The target was the protein with UniProt accession A3DCH1, or a domain of it: NDLLYERTFDEGLCFPWHTCEDSGGKCDFAVVDVPGEPGNKAFRLTVIDKGQNKWSVQMRHRGITLEQGHTYTVRFTIWSDKSCRVYAKIGQMGEPYTEYWNNNWNPFNLTPGQKLTVEQNFTMNYPTDDTCEFTFHLGGELAAGTPYYVYLDDVSLYDP

The starting binder was a nanobody: QLQLVESGGGLVQPGGSLRLSCEASGFTFSSGSMEWYRQAPGKQRELVAFIASAGTTSFADSVKGRFTISRDNAKNTVYLQMNSLRPEDTAIYYCAKDRSTPWNQGFYWGKGTPVTVSS

Folding the sequences together gives this model.
């Protein structure tokens, strides 16, 4: 079972993926064709202003419940036309903002022209939490010189 | 203090329309995204509609084509126009917004406005 409603974007739809613009952050989004991959589309974030904080620009999927004791597989492909970083996490969408997976607190580095595919497992050791989101932070010190694009595709949060 | 106050909910028959308003106060309404969620009895609160500062919108499949979202920055207000309402649209509707401090993330909900669609 996959916890994400929208994973491939191939029908031109992205909901419930949406964005955050906060503390001076600005961005926009679209679903676009991936060059050289017939039938494949991706979520494209346009980073317009990096804002003050890492969390000032986000792309995120909410409506996630993590069940205590379950081990999940996180998978996604992400790339950009500029050298930038992305901080990916799965956690609470409100206070106290507990992070249940976050690549051991390490942002991913994106290199232009190179798609990064990530696959990791994590176990939910906390009580079941129905307030979760899967989010990518792209603002502040994470950002490249704006404007630029970040693409997300084949994103999954699988519960075997 | 950031406050979001929803209004415009009520009882309406199937096929009817309602216009919800969400007025923000306690900060200068800046360009930023605004979101509408709903929560039906016994269900998880779910995103229904989203508007980015650039005007790009998106909607849940269950409401696409029936609901529209708009904003009036001069009035610090976002609107959800709900047409062709169905009984399954019955829920408390919440607007929501990101607004962080320099030190912490912040995501805030309004108190909600109930909508009942019933014969």
């Amino acid at each position: 079972n996959d916890l994400l409603y929208e994973r491939t974007f191939d029908e031109g739809l992205c909901f419930p993926w949406h964005t955050c613009e906060d503390s001076g952050g600005k961005c926009d989004f679209a679903v676009v064709d991936v060059p050289g991959e017939p039938g494949n589309k991706a979520f494209r974030l346009t980073v317009i202003d990096k804002g003050q904080n890492k969390w000032s620009v986000q792309m995120r999927h909410r409506g996630i419940t993590l069940e205590q004791g379950h081990t999940y597989t996180v998978r996604f492909t992400i790339w950009s036309d500029k050298s930038c970083r992305v901080y990916a996490k799965i956690g609470q969408m409100g206070e106290p903002y507990t992070e249940y997976w976050n690549n051991n607190w390490n942002p991913f580095n994106l290199t232009p022209g190179q798609k990064l595919t990530v696959e990791q497992n994590f176990t939910m050791n906390y009580p079941t939490d129905d307030t979760c989101e899967f989010t990518f932070h792209l603002g502040g010190e994470l950002a490249a010189g704006t404007p630029y694009y970040v693409y997300l595709d084949d994103v999954s949060l699988y519960d075997p | 203090q950031l406050q979001l106050v929803e209004s415009g909910g009520g009882l309406v028959q199937p096929g009817g329309s309602l216009r919800l308003s969400c007025e923000a106060s306690g900060f200068t309404f800046s360009s930023g995204s605004m979101e509408w969620y709903r929560q039906a009895p016994g269900k998880q609160r779910e995103l229904v509609a989203f508007i980015a500062s650039a005007g790009t919108t998106s909607f849940a499949d269950s409401v696409k084509g029936r609901f529209t979202i708009s904003r009036d920055n001069a009035k610090n207000t976002v609107y959800l126009q709900m047409n062709s309402l169905r009984p399954e649209d019955t829920a408390i509707y919440y607007c929501a917004k990101d607004r962080s401090t320099p030190w912490n993330q912040g995501f805030y909900w309004g108190k909600g406005t109930p909508v009942t669609v019933s014969s």

The site combined an aromatic patch (target F15, H18 and F29), an acidic stretch (E21, D22 and D28), two arginines (R60 and R62) and a group of large loop side chains (W55, M93 and Y97). The binder's CDR2 and nearby framework covered the aromatic patch, with CDR2 also reaching target E21 and D28. CDR1 met the arginines, and CDR3 lay against target D22, W55 and Y97.

All structures were computed, and each effect came from comparing predicted interfaces, with nothing measured. Residues are numbered sequentially along each chain, not by an antibody scheme. Every swap was made in the binder and judged against the baseline, the best design up to that point.

The predicted affinity conferred by A52K, in CDR2, fell far below that of the starting baseline. Binder A52 had only grazed target E21, D28 and F29, and with lysine the binder could not be placed reliably. A positive charge might seem suited to those acids, but the long side chain probably lacked room.

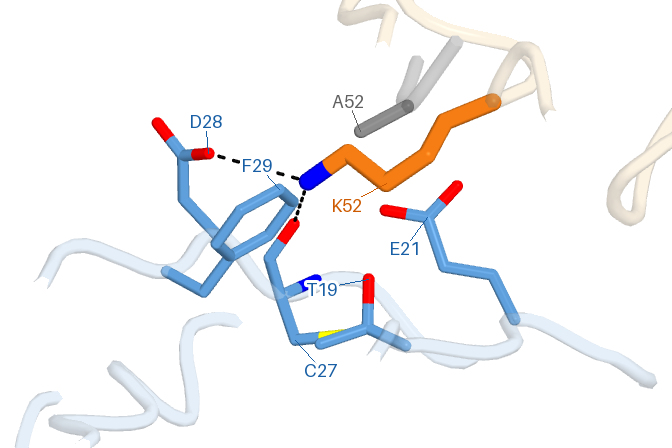
A52K is shown with the old side chain in gray, the new one in orange, and target T19, E21, C27, D28 and F29 in blue. Only one of the repeated predictions is pictured each time, with dashes for its possible hydrogen bonds; a bond that most other predictions lack is treated as absent in the text.

In the W103L design, modelled recognition of the target was much poorer. This CDR3 tryptophan had only brushed target W55, and leucine found no lasting contact. Hydrogen bonds from binder E35 to target H18 and from the binder F107 backbone to target Y97 disappeared, although others formed to target D22 and D130. The tryptophan may have supported the loop's shape, and it was retained.

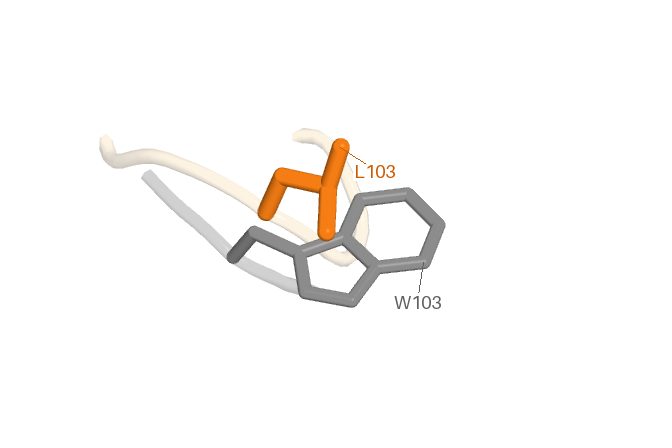
W103L is shown with no target residue near enough to be drawn.

For A52G, binding was predicted to weaken sharply relative to the baseline. Removing the methyl group that sat near target E21, D28 and F29 left no dependable model of the complex. Glycine may have made CDR2 too flexible or left a small space unfilled.

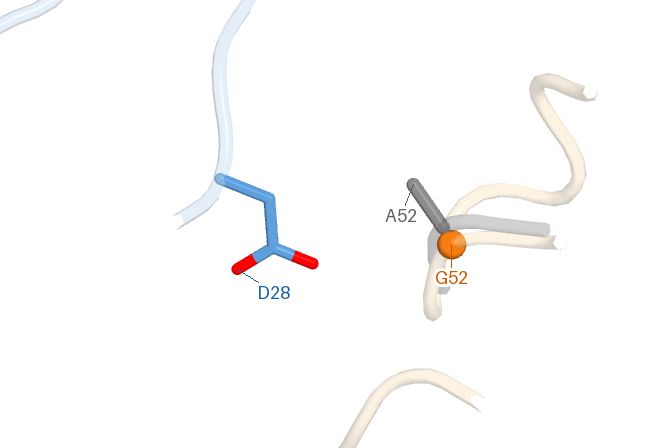
A52G is shown with target D28, the old binder laid onto the new pose.

The computed binding call for A52S was a slight gain. Where alanine had made only glancing contacts, serine formed a hydrogen bond to target D28. Set beside lysine and glycine, this suggested that the position suited a small side chain, with a modest benefit from a hydroxyl that could donate to the carboxylate. A52S entered the baseline.

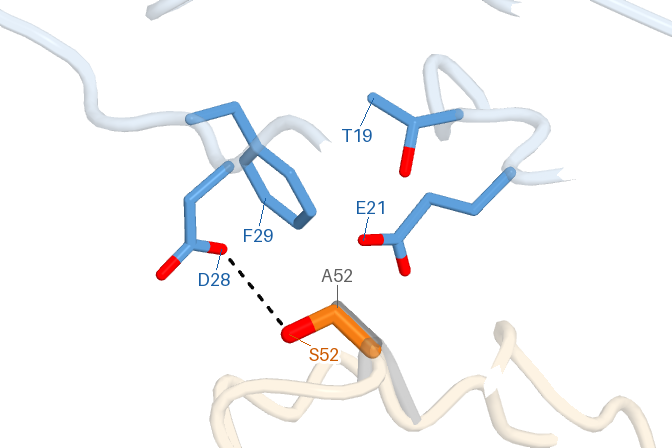
A52S is shown with target T19, E21, D28 and F29.

The affinity expected from S53N trailed that of the new baseline by a wide margin. Binder S53, in CDR2, had hydrogen-bonded to target E21 through both backbone and side chain, whereas the asparagine design had no convincing bound arrangement. Asparagine is also polar, but its larger amide probably could not reproduce that close geometry.

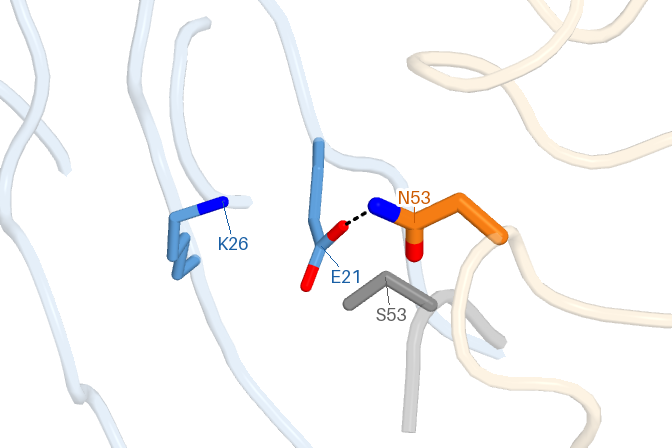
S53N is shown with target E21 and K26.

In the S58N/F107W design, predicted recognition was far poorer. Binder S58, in CDR2, had lightly touched target F15 and F29. Binder F107, in CDR3, had rested against target R62 and made a backbone hydrogen bond to target Y97. With both swapped, the binder's placement became uncertain, and this design alone could not show which swap was responsible. Neither was kept.

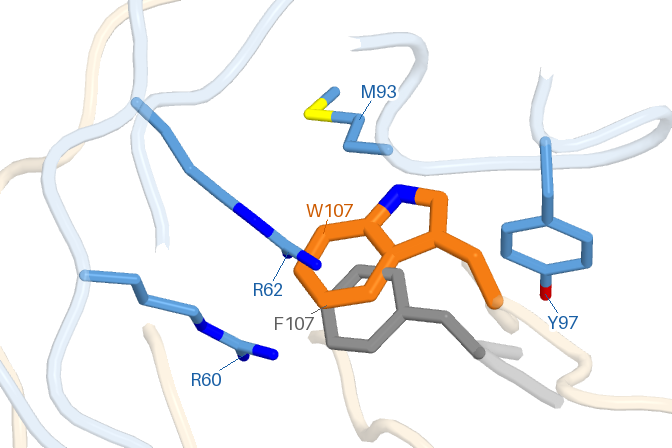
The F107W swap of this pair is shown with target R60, R62, M93 and Y97.

With T101Y, in CDR3, modelled binding was greatly weakened relative to the baseline. The threonine had skimmed target N53 and W55, and the tyrosine design gave no trustworthy complex. Such faint contacts did not explain the size of the loss, though the ring may have been too bulky for this part of the loop.

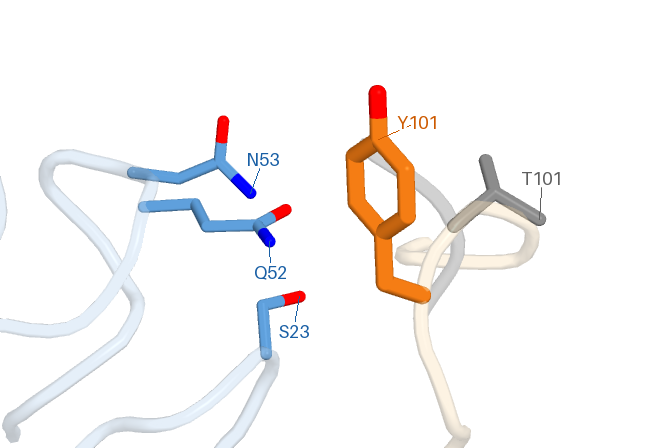
T101Y is shown with target S23, Q52 and N53.

The predicted binding call for A54S/S58T, both in CDR2, was a gain. Binder position 54 stayed peripheral, with alanine grazing target D28 and serine grazing target K26 and D28. At binder position 58, a light touch on target F15 and F29 became packing against both rings. Threonine's extra methyl group offered a plausible explanation, but neither swap was tried alone. Both joined A52S in the baseline.

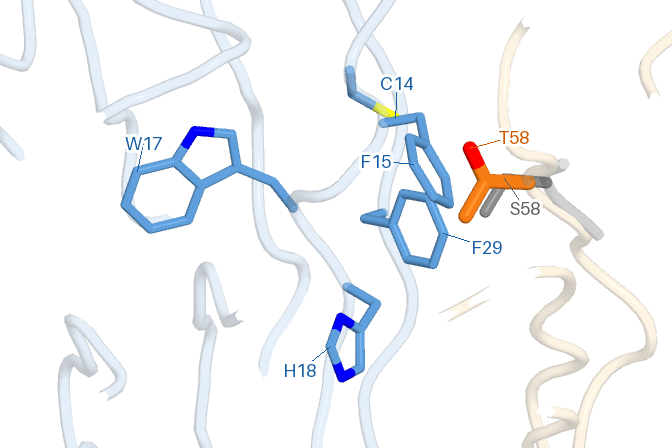
The S58T swap of this pair is shown with target C14, F15, W17, H18 and F29.

The computed affinity with S52D lay far below that of the baseline. Binder S52 had hydrogen-bonded to target D28, and with aspartate no reliable pose emerged. The swap replaced a donor with a negative charge near target D28 and E21, so repulsion was a likely cause. Serine remained the most favored residue tried here.

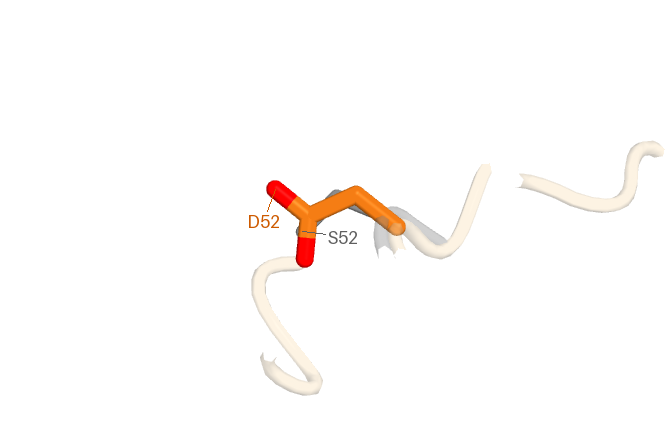
S52D is shown with the old binder laid onto the new pose and no target residue near enough to be drawn.

In the S54D design, recognition was predicted to be much poorer. Binder S54 had made only marginal contact with target K26 and D28, yet aspartate left the binding mode unresolved. Any attraction to the lysine was perhaps outweighed by repulsion from the acid, or by added bulk where the smaller, neutral alanine and serine had fitted.

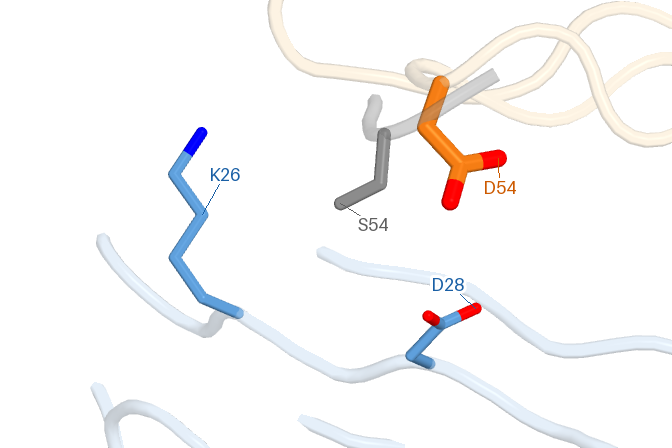
S54D is shown with target K26 and D28.

For Q105W, in CDR3, computed binding weakened greatly relative to the baseline. Tryptophan lay against target W55 and Y97, as glutamine had. Elsewhere, binder S54 and S100 gained hydrogen bonds to target D28 and S23 respectively, while binder D98 lost its packing against target D22. These contacts did not account for the loss, but a larger ring beside the target's aromatics was not rewarded, and glutamine stayed.

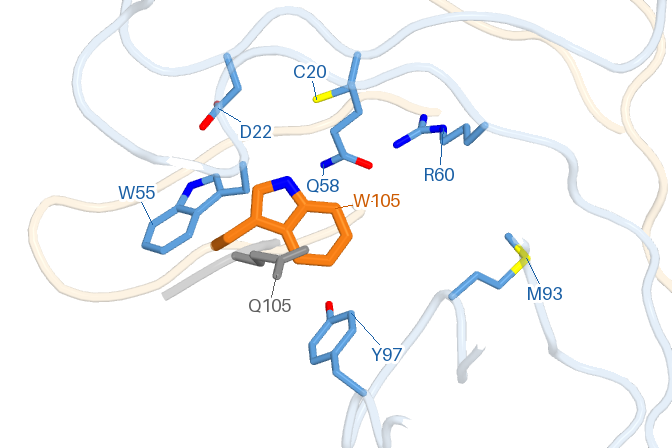
Q105W is shown with target C20, D22, W55, Q58, R60, M93 and Y97.

The modelled binding call for N104G, also in CDR3, was a gain. Asparagine and glycine alike only brushed target W55. Elsewhere, binder Y37 came to rest against target M93 and binder S100 gained a hydrogen bond to target S23, while binder D98 lost its packing against target D22. The latter two changes had also accompanied Q105W, so they were unlikely to explain the gain alone. Glycine allows unusual backbone angles and may have let the loop settle with less strain. N104G was carried forward.

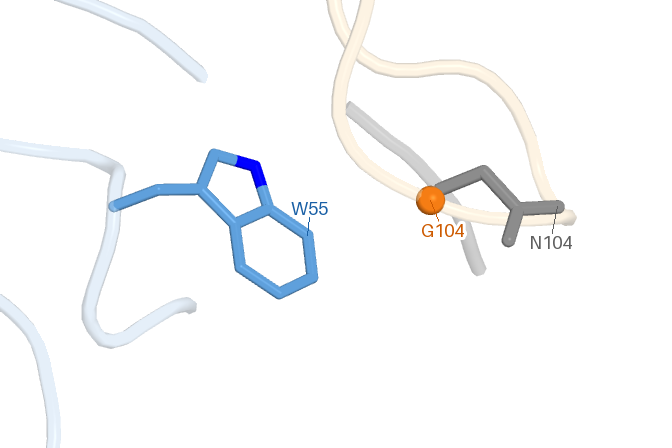
N104G is shown with target W55.

The predicted affinity conferred by F107W alone roughly equalled that of the baseline. Both rings packed against target R62 and M93, and the backbone hydrogen bond to target Y97 persisted, so phenylalanine stayed. This tolerance pointed to S58N as the likelier problem in S58N/F107W, although the baseline had changed in between.

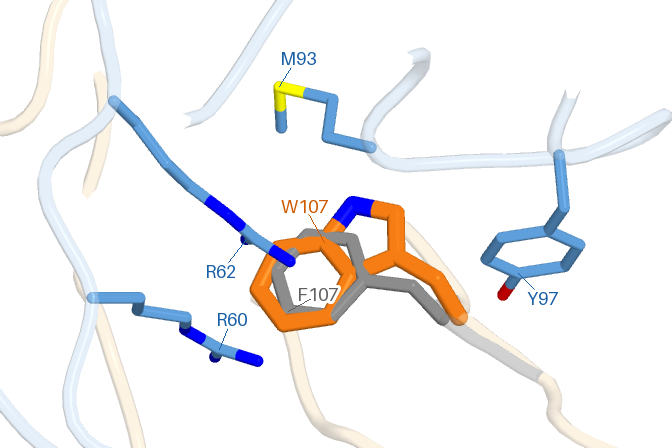
F107W is shown with target R60, R62, M93 and Y97.

In the E35W design, computed recognition was far poorer. Binder E35, in CDR1, had formed salt bridges with target R60 and R62 and a hydrogen bond to target H18. With tryptophan, the binder had no well-defined position on the target. A bulky neutral ring cannot pair with arginines as a carboxylate does, and it probably crowded them too.

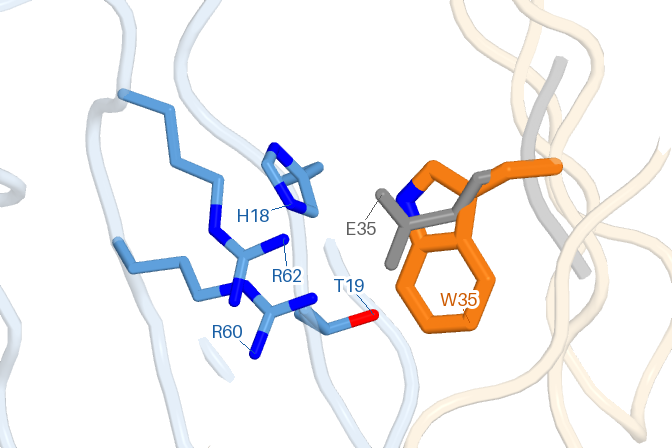
E35W is shown with target H18, T19, R60 and R62.

The best design overall carried A52S/A54S/S58T/N104G, had a confidently modelled interface and was predicted to bind far better than the start: QLQLVESGGGLVQPGGSLRLSCEASGFTFSSGSMEWYRQAPGKQRELVAFISSSGTTTFADSVKGRFTISRDNAKNTVYLQMNSLRPEDTAIYYCAKDRSTPWGQGFYWGKGTPVTVSS

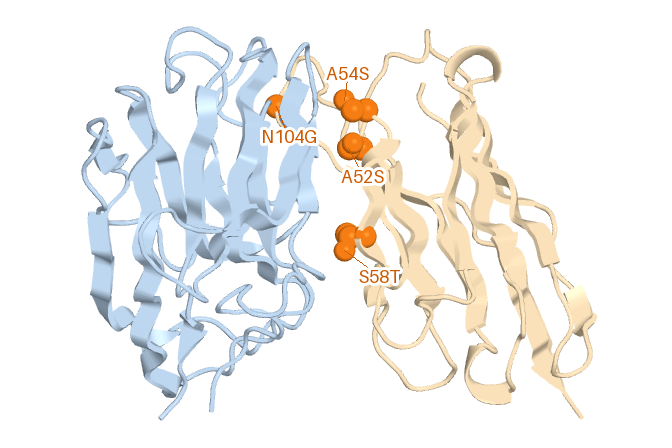
The whole final complex is shown with the target in pale blue, the binder in pale orange, and the side chains of A52S/A54S/S58T/N104G as orange spheres.

Taken together, the predictions favored a binder that met the target's arginines with acids and its acids with small hydroxyl side chains. Binder E35 paired with target R60 and R62, joined by binder D98 at R60. Binder S52 and T56 hydrogen-bonded to target D28, binder S53 to target E21, and binder S100 to target D22. The aromatic patch was covered by binder L47, F50, T58 and A60, and target M93 by binder Y37, F107 and W109. Many of these positions were never varied, so their roles rested on modelled contacts alone.

In the binder's CDR3, the predictions favored T101, W103, G104 and Q105, and accepted either phenylalanine or tryptophan at 107. They disfavored lysine, aspartate or glycine at binder position 52, aspartate at 54, asparagine at 53 and possibly 58, leucine at 103, and large aromatic rings at 35, 101 and 105. Several of the large predicted losses came at residues that scarcely met the target, so light contact was a poor guide to which positions could be changed freely.